# Reading a nanobody interface: questions around an arginine-rich patch

## The arginine and its surroundings

One residue stands out at this site: an arginine near the start of a helix on the target, carrying a positive charge that a binder can answer with a negative one. The target is a DUF7882 domain-containing protein from Leifsonia xyli, and the binder is a nanobody.

Target sequence: MGTLQIGSTARIELDDMELEQLRVAMGVKLRCREMFAVSWTEQTQRGASEQSVLVGPGQPLLFSFDSCERPKTDRARVGELLGAASTLSGMRIETSPKPVRRSTRTDVGAAR

Starting nanobody: QVQLVESGGGLVQPGGSLRLSCAASGSKPHFDFMGWYRQAPGEQRESVASMTSTGKKYYADSVKGRFTISRDNAKNTVALQMNSLKPEDTAVYYCHAVGINPPDVYEYWGQGTQVTVSS

This is the structural model for those sequences.
Amino acid sequence: MGTLQIGSTARIELDDMELEQLRVAMGVKLRCREMFAVSWTEQTQRGASEQSVLVGPGQPLLFSFDSCERPKTDRARVGELLGAASTLSGMRIETSPKPVRRSTRTDVGAAR
Amino acid sequence: QVQLVESGGGLVQPGGSLRLSCAASGSKPHFDFMGWYRQAPGEQRESVASMTSTGKKYYADSVKGRFTISRDNAKNTVALQMNSLKPEDTAVYYCHAVGINPPDVYEYWGQGTQVTVSS
Repeated sequence: MGTLQIGSTARIELDDMELEQLRVAMGVKLRCREMFAVSWTEQTQRGASEQSVLVGPGQPLLFSFDSCERPKTDRARVGELLGAASTLSGMRIETSPKPVRRSTRTDVGAAR
Repeated sequence: QVQLVESGGGLVQPGGSLRLSCAASGSKPHFDFMGWYRQAPGEQRESVASMTSTGKKYYADSVKGRFTISRDNAKNTVALQMNSLKPEDTAVYYCHAVGINPPDVYEYWGQGTQVTVSS
């Protein structure tokens, strides 16, 4: 999993493939000097929580990739992110898709 | 080199319609994303409508239901049909295109066309 850090207060875990598409799309929009919303679903102790932050020019962004291999550019995904940035809901980040636990959960003791 | 050229701007009364067109000339790269921005005097430039090469369309909330974007990928053209125009739509409208040729991303801008909505 890679990470996107927005300013000092938002840190988002996501796969390297999605992170690269965000890097490309956010770069284009920030060169246009646009401000745009970025949203994602975050897993918390209380369940899923919807998150949103405004991203704008001059704000530091840190893209930390997990793998040493360069992700491929998904042209269709970049286009979707660019378009979505122009809407009120903004870019929606596809975070790790699964709250589903691995088979090694605490249920191992109960399943005997 | 790629040049974007807008046309179709002008003066129109409130409630009227205009159709903007943008054509690419010169070397014709593939555009993954094309759209329209606008800027009124003293305001920041804002995105109005855009469209991916796969046909997905996006609109600013202020223009939804009134503006329609369309593309002809073979001709590298994009158009904006603007209906039910309001005085707040008065701005210079700019054509914008993005070409993705990894690892590079190229942006192109038109010179702009004036749209004035006034009685």

Numbering simply runs along each chain. The arginine is target R75. In the starting design, binder D32 (CDR1) forms a salt bridge with it, H30 hydrogen-bonds to it, and I100 (CDR3) packs against it. Nearby, F33 and Y58 cover the small helix residues G83 and A84 of the target, and V98 covers its L82.

The structures and effects here all come from computation; no experiment has tested them.

## From the T73 loop to the helices

Q: Three swaps come together: T52S in CDR2, and H96I and P102N in CDR3. T52 packs on target G79, H96 only brushes target C32, and P102 packs on target T73. Any predicted binding penalty from the trio?

A: Yes, a penalty is predicted, so the starting design stays the best design so far. N102 keeps its packing on target T73 and adds hydrogen bonds to it, but S52 loses hold of target G79. The smaller side chain may matter, though the trio can't show which swap costs most.

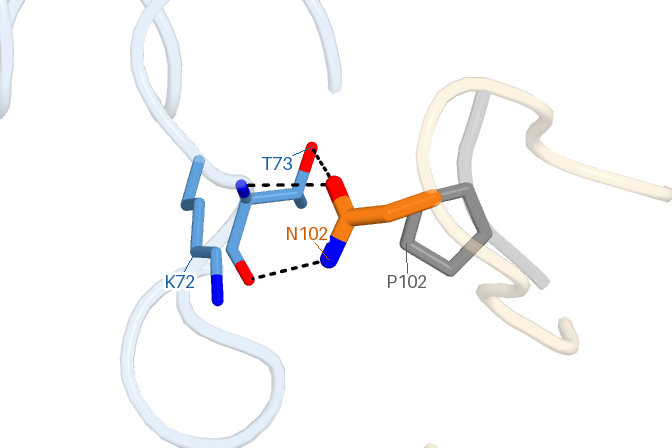
Close-up of P102N, with the old side chain gray, the new one orange, and target residues K72 and T73 blue. In every panel, a dashed line is a polar contact in that particular model; the text goes by what most predictions agree on, which may be fewer bonds.

Q: Next come S53D in CDR2 with V98I and E107Q in CDR3. S53 touches nothing steadily, V98 packs on target L82, and E107 packs on target V28 and forms a salt bridge with target R31. Is this variant likely to strengthen binding?

A: No, it is predicted to weaken it, and the starting design stands. I98 and Q107 make only marginal contacts. Q107 has no charge to pair with target R31, which may contribute, but the swaps are not separated.

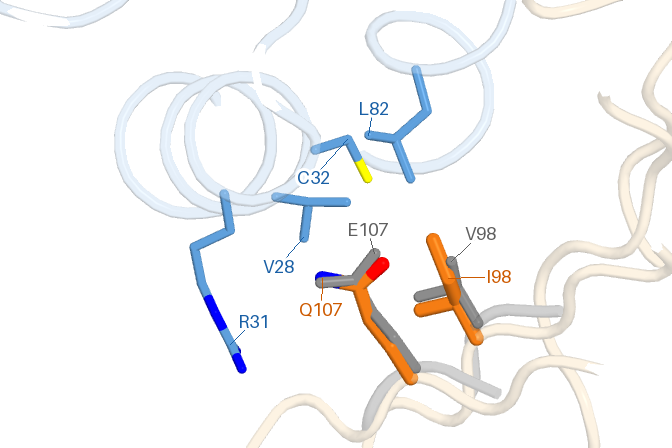
Close-up of E107Q and V98I, with target residues V28, R31, C32 and L82.

Q: Now D32T in CDR1 joins S50R and Y59L in CDR2. D32 holds target R75 by packing and a salt bridge, S50 grazes target G83, and Y59 grazes target S86 and T87. Would this variant bind better or worse than the best design so far?

A: Much worse, by prediction, so nothing is carried forward. The computed complex is too uncertain for the new contacts to be read. Threonine can't replace aspartate's charge opposite target R75, which is one possible factor among three swaps.

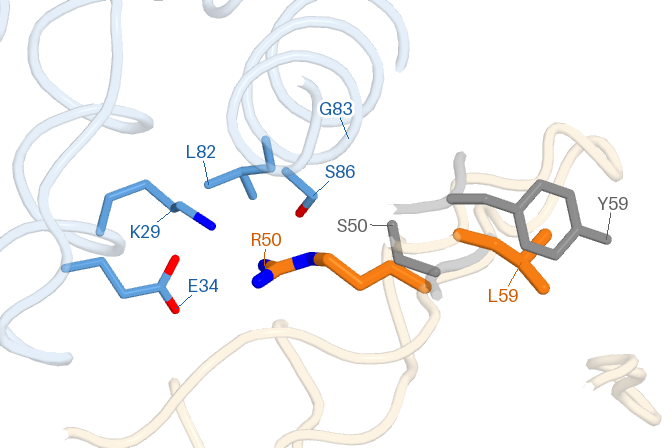
Close-up of S50R and Y59L, with target residues K29, E34, L82, G83 and S86.

## The CDR2 rim and F33

Q: Take Y59 alone. It sits in CDR2, lightly touching target S86 and T87. Any predicted binding penalty from Y59Q?

A: None, and no bonus either; the starting design is kept. Q59 still lightly touches target S86. With so little contact to begin with, there is probably little to lose.

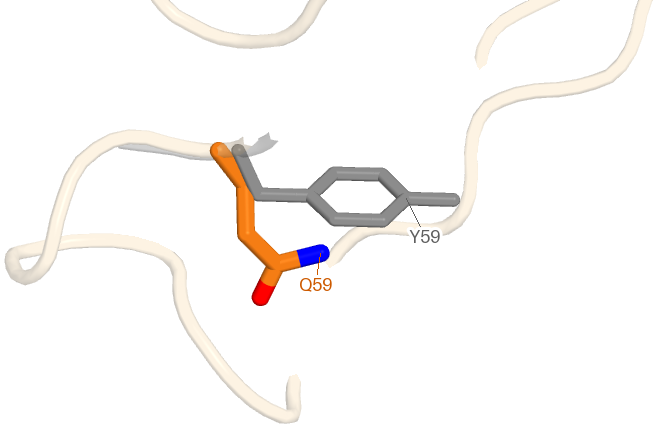
Close-up of Y59Q, with no target residue close enough to be drawn.

Q: The same tyrosine, with the same light contacts, can become a smaller residue. Is Y59T likely to strengthen binding?

A: No, the prediction is roughly neutral, and the starting design remains in place. T59 has no steady contact with the target, while the backbone of binder I100 gains a hydrogen bond to target R75. Position 59 again seems to contribute little.

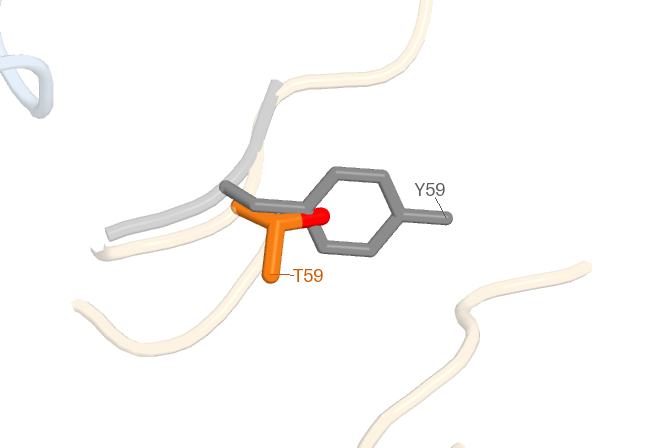
Close-up of Y59T, with no target residue close enough to be drawn.

Q: F33Y in CDR1 is combined with K56I and Y58H in CDR2. F33 packs on target G79, L82 and G83; K56 brushes target E80; Y58 packs on target G83 and A84. Would this variant bind better or worse than the best design so far?

A: Worse, according to the prediction, so the starting design holds. Y33 hydrogen-bonds to target K29 but packs only on target L82, and H58 merely skims target G83 and S86. Reduced packing over the small helix residues is a likely factor, shared between two positions.

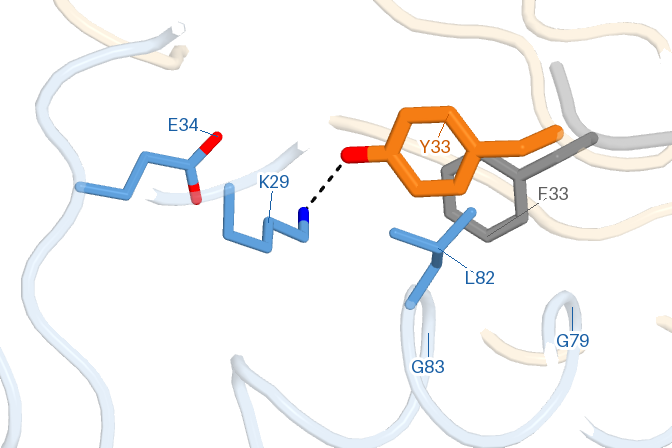
Close-up of F33Y, with target residues K29, E34, G79, L82 and G83.

## The hydrophobic tip of CDR3

Q: I100, in CDR3, packs on target R75 and V78. Any predicted binding penalty from I100L?

A: None, and no bonus either, so isoleucine stays. L100 keeps both packing contacts, and its backbone adds a hydrogen bond to target R75. The two side chains are similar in size and greasiness, which probably explains the tie.

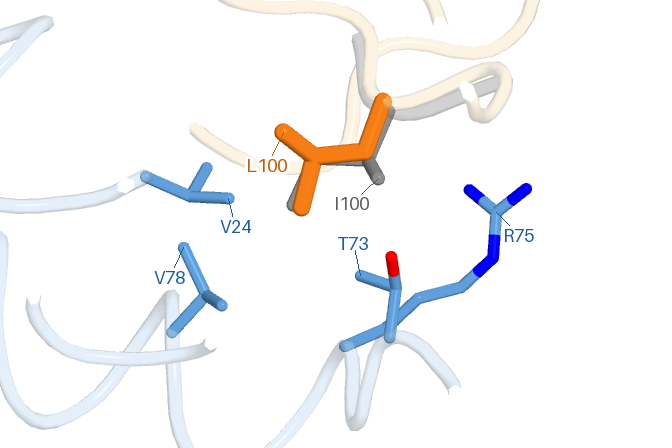
Close-up of I100L, with target residues V24, T73, R75 and V78.

Q: V98, also in CDR3, packs on target L82. Is V98S likely to strengthen binding?

A: No, it is predicted to weaken it severely, and valine is retained. No dependable placement emerges, so S98's contacts can't be read. Serine is smaller and polar, a poor substitute for valine against a leucine, and here the swap stands alone.

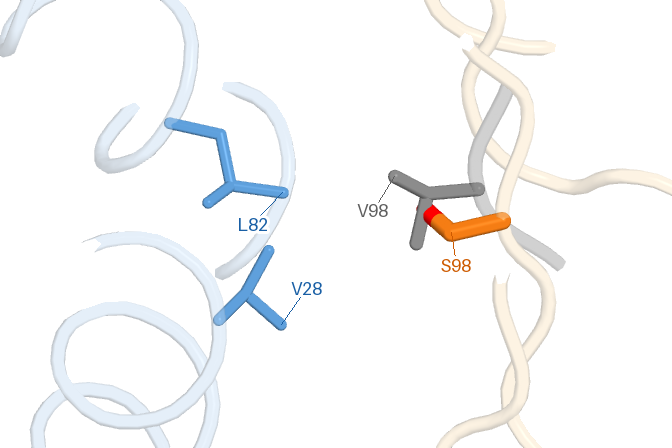
Close-up of V98S, with target residues V28 and L82.

## Y58 over the small helix residues

Q: D32E in CDR1, Y58L in CDR2 and E107W in CDR3 arrive together. D32 packs on and salt-bridges target R75, Y58 packs on target G83 and A84, and E107 packs on target V28 and salt-bridges target R31. Would this variant bind better or worse than the best design so far?

A: Worse, the prediction says, so the starting design continues. E32 packs on target R75 without the salt bridge, and L58 keeps only target G83. W107 packs on target V28, R31 and C32. The lost charge pairing may outweigh that extra packing, but the cause stays shared.

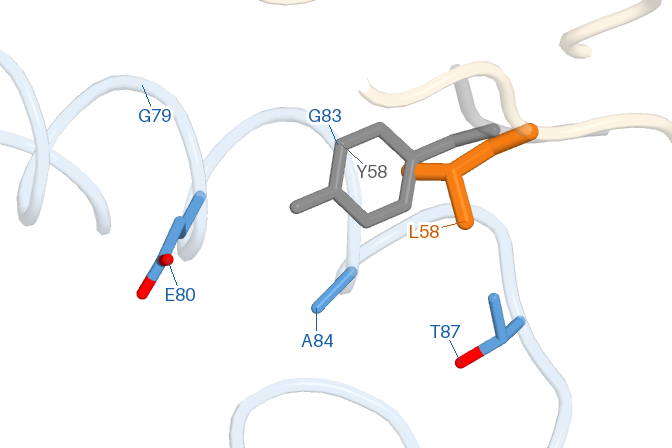
Close-up of Y58L, with target residues G79, E80, G83, A84 and T87.

Q: H30N in CDR1, Y58N in CDR2 and V105T in CDR3 form the next trio. H30 hydrogen-bonds to target R75, Y58 packs on target G83 and A84, and V105 brushes target V24, V28 and R31. Any predicted binding penalty?

A: Yes, a large one, and none of the three is kept. The modelled pose is unreliable, so the new contacts are unknown. Asparagine lacks tyrosine's aromatic ring, a plausible part of the loss.

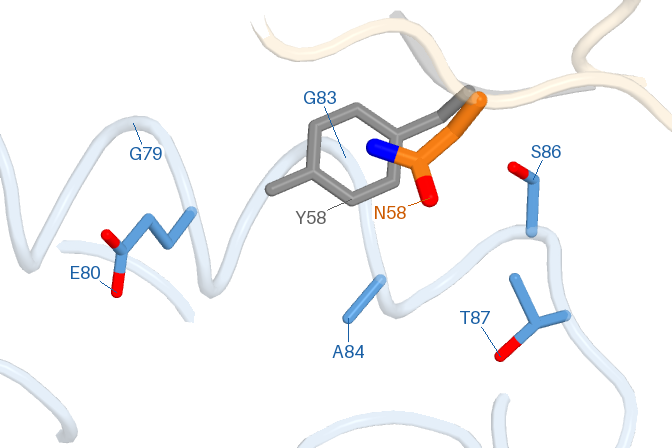
Close-up of Y58N, with target residues G79, E80, G83, A84, S86 and T87.

Q: D32N in CDR1 is joined by Y58R in CDR2 and P102A in CDR3. D32 salt-bridges and packs on target R75, Y58 packs on target G83 and A84, and P102 packs on target T73. Is this variant likely to strengthen binding?

A: No, a large weakening is predicted, and the starting design survives. Once more the complex can't be placed with confidence. Asparagine is neutral, so the charge pairing with target R75 is probably lost, though the other two swaps could matter as much.

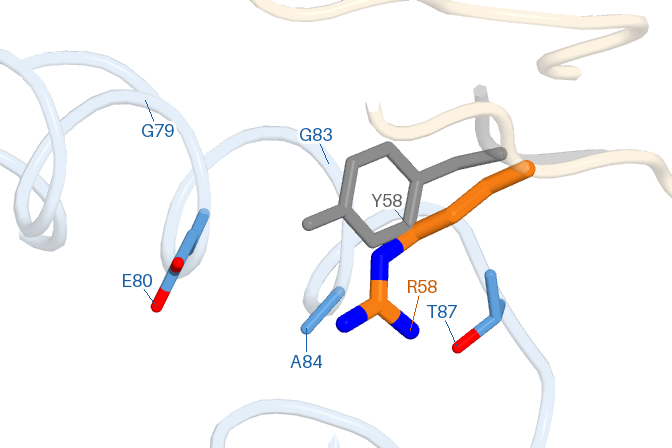
Close-up of Y58R, with target residues G79, E80, G83, A84 and T87.

Q: Y58L returns, this time alone, replacing the tyrosine that packs on target G83 and A84. Would it bind better or worse than the best design so far?

A: Far worse, by prediction, so tyrosine stays. The pose is too doubtful to show what L58 touches. Losing the aromatic ring is the likely problem, although the contacts can't explain why the earlier trio containing this swap fares less badly.

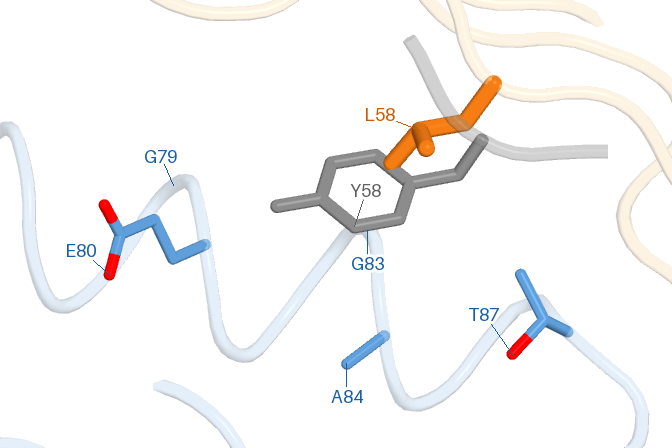
Close-up of Y58L, with target residues G79, E80, G83, A84 and T87.

## The T73 edge and its neighbours

Q: P102, in CDR3, packs on target T73, close to the positively charged R70 and K72 of the target. Any predicted binding penalty from P102D?

A: None; it's a predicted bonus, and D102 is carried forward. It keeps the packing on target T73, adds hydrogen bonds to that residue's side chain and backbone, and forms a salt bridge with target R70. The new negative charge is the likely reason.

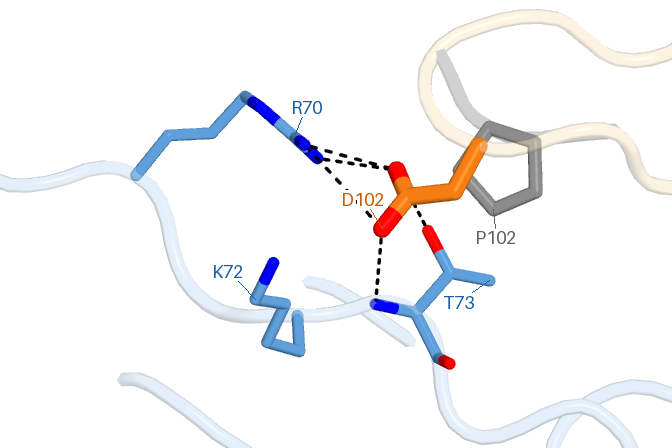
Close-up of P102D, with target residues R70, K72 and T73.

Q: With D102 in place, S50L and T52Y in CDR2 join I100L in CDR3. S50 grazes target G83, T52 packs on target G79, and I100 packs on target T73, R75 and V78. Is this variant likely to strengthen binding?

A: No, it is predicted to weaken it greatly, so the design with D102 stays. L50 packs on target L82 and L100 keeps its contacts, but Y52 leaves target G79 and Y58 loses target A84. Bulk at 50 or 52 may disturb the fit; which one is unresolved.

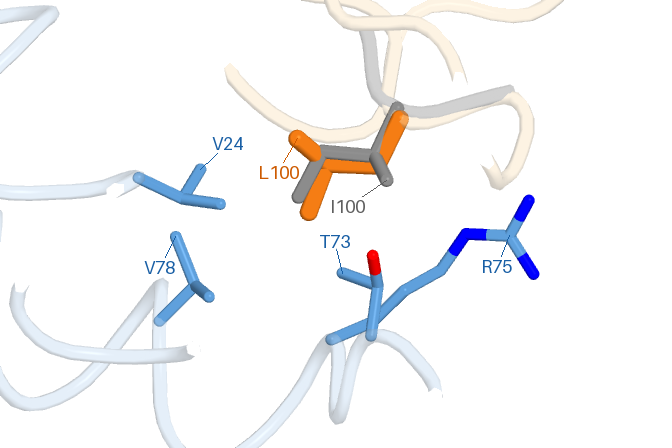
Close-up of I100L, with target residues V24, T73, R75 and V78.

## Back across CDR2 and CDR3

Q: Y58F in CDR2 comes with G99H and E107Q in CDR3. Y58 packs on target G83, A84 and T87, G99 has no steady contact, and E107 salt-bridges target R31. Would this variant bind better or worse than the best design so far?

A: Better, by prediction, and all three swaps are carried forward. F58 packs on target E80, G83 and A84, Q107 packs on target V28, and H99 touches nothing steadily. F58 keeps the aromatic ring, which probably helps preserve the packing, but the gain belongs to the trio.

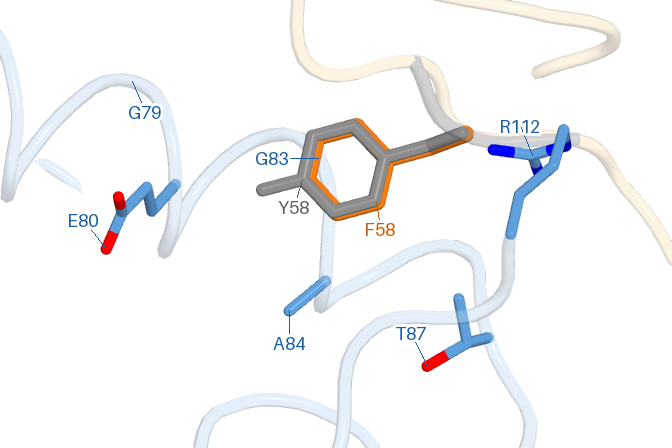
Close-up of Y58F, with target residues G79, E80, G83, A84, T87 and R112.

Q: H30Y in CDR1 joins K56H and Y59W in CDR2. H30 brushes target R75, K56 packs on and salt-bridges target E80, and Y59 brushes target S86. Any predicted binding penalty?

A: None, and no bonus either, so the three are left out. Y30 packs on target R75, H56 packs on and hydrogen-bonds to target E80, and W59 brushes target T87. Gains and losses may simply cancel.

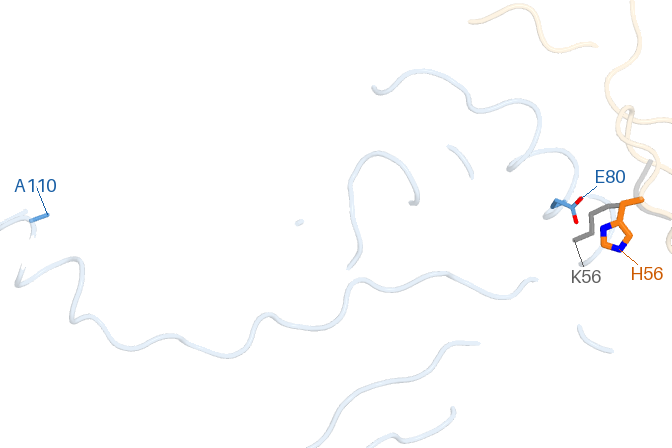
Close-up of K56H, with target residues E80 and A110.

Q: K57, in CDR2, has no steady target contact. Is K57E likely to strengthen binding?

A: No, it is predicted to be neutral, and lysine remains. E57 makes no steady contact either, so even a reversed charge seems to have little to act on.

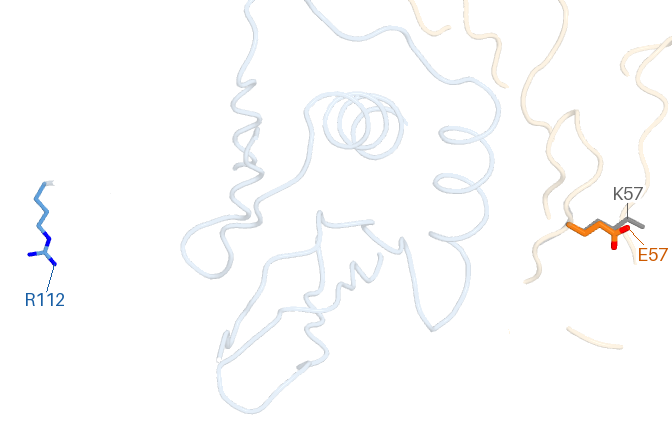
Close-up of K57E, with target residue R112.

Q: F33L in CDR1, T52L in CDR2 and N101T in CDR3 come together. F33 packs on target G79, L82 and G83, T52 packs on target G79, and N101 has no steady contact. Would this variant bind better or worse than the best design so far?

A: Better, the prediction says, and the trio is carried forward. L33 packs on target L82 and G83, L52 on target G79 and E80, and T101 brushes target T73. Some contacts at target R75 and T73 disappear. Greasier cover from L52 may help, but no swap is isolated.

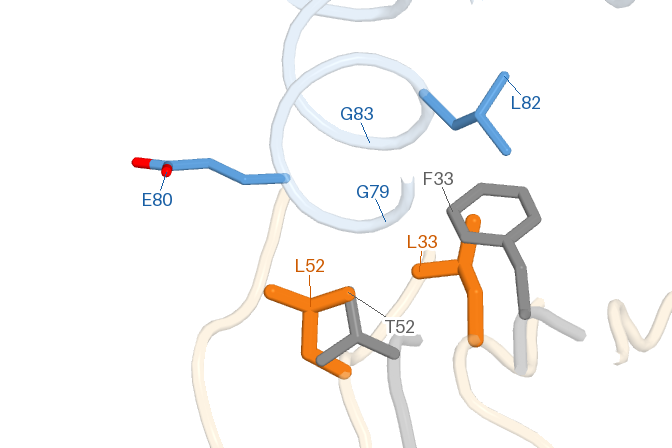
Close-up of F33L and T52L, with target residues G79, E80, L82 and G83.

## What this target wants from a binder

This last variant is the overall best, predicted to be far better than the start. It carries F33L, T52L, Y58F, G99H, N101T, P102D and E107Q.

Overall best design: QVQLVESGGGLVQPGGSLRLSCAASGSKPHFDLMGWYRQAPGEQRESVASMLSTGKKFYADSVKGRFTISRDNAKNTVALQMNSLKPEDTAVYYCHAVHITDPDVYQYWGQGTQVTVSS

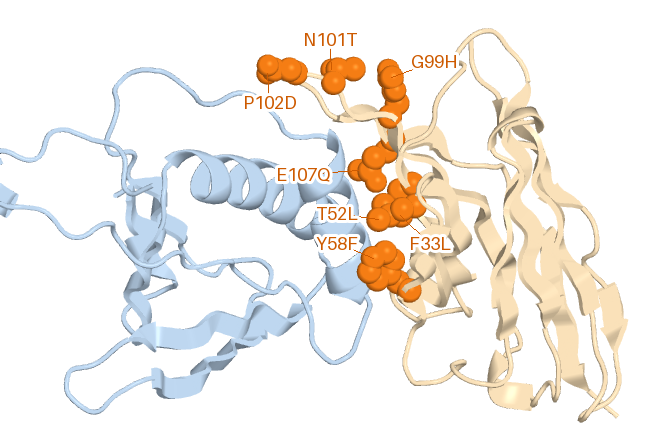
The whole final complex, target pale blue and binder pale orange, with side chains that differ from the start as orange spheres.

The predictions favor negative charge facing the target's arginines. Aspartate at 102 has the clearest support, since it helps alone and reaches target R70. Keeping D32 opposite target R75 is sensible but less certain: threonine, glutamate and asparagine there all appear only in losing groups.

Over the helices, they favor hydrophobic cover. Position 58 wants an aromatic ring, tyrosine or phenylalanine; leucine alone is costly, and histidine, asparagine and arginine appear only in losing groups. Position 98 wants valine rather than small, polar serine. Leucines at 33 and 52 belong to a winning group, without proof of either's share. At 100, isoleucine and leucine look interchangeable.

Positions 57 and 59 offer little leverage, while 107 is unsettled, because glutamine appears in both a losing and a winning group. Best avoided are a polar residue at 98, the loss of the ring at 58 and, more tentatively, arginine or leucine at 50.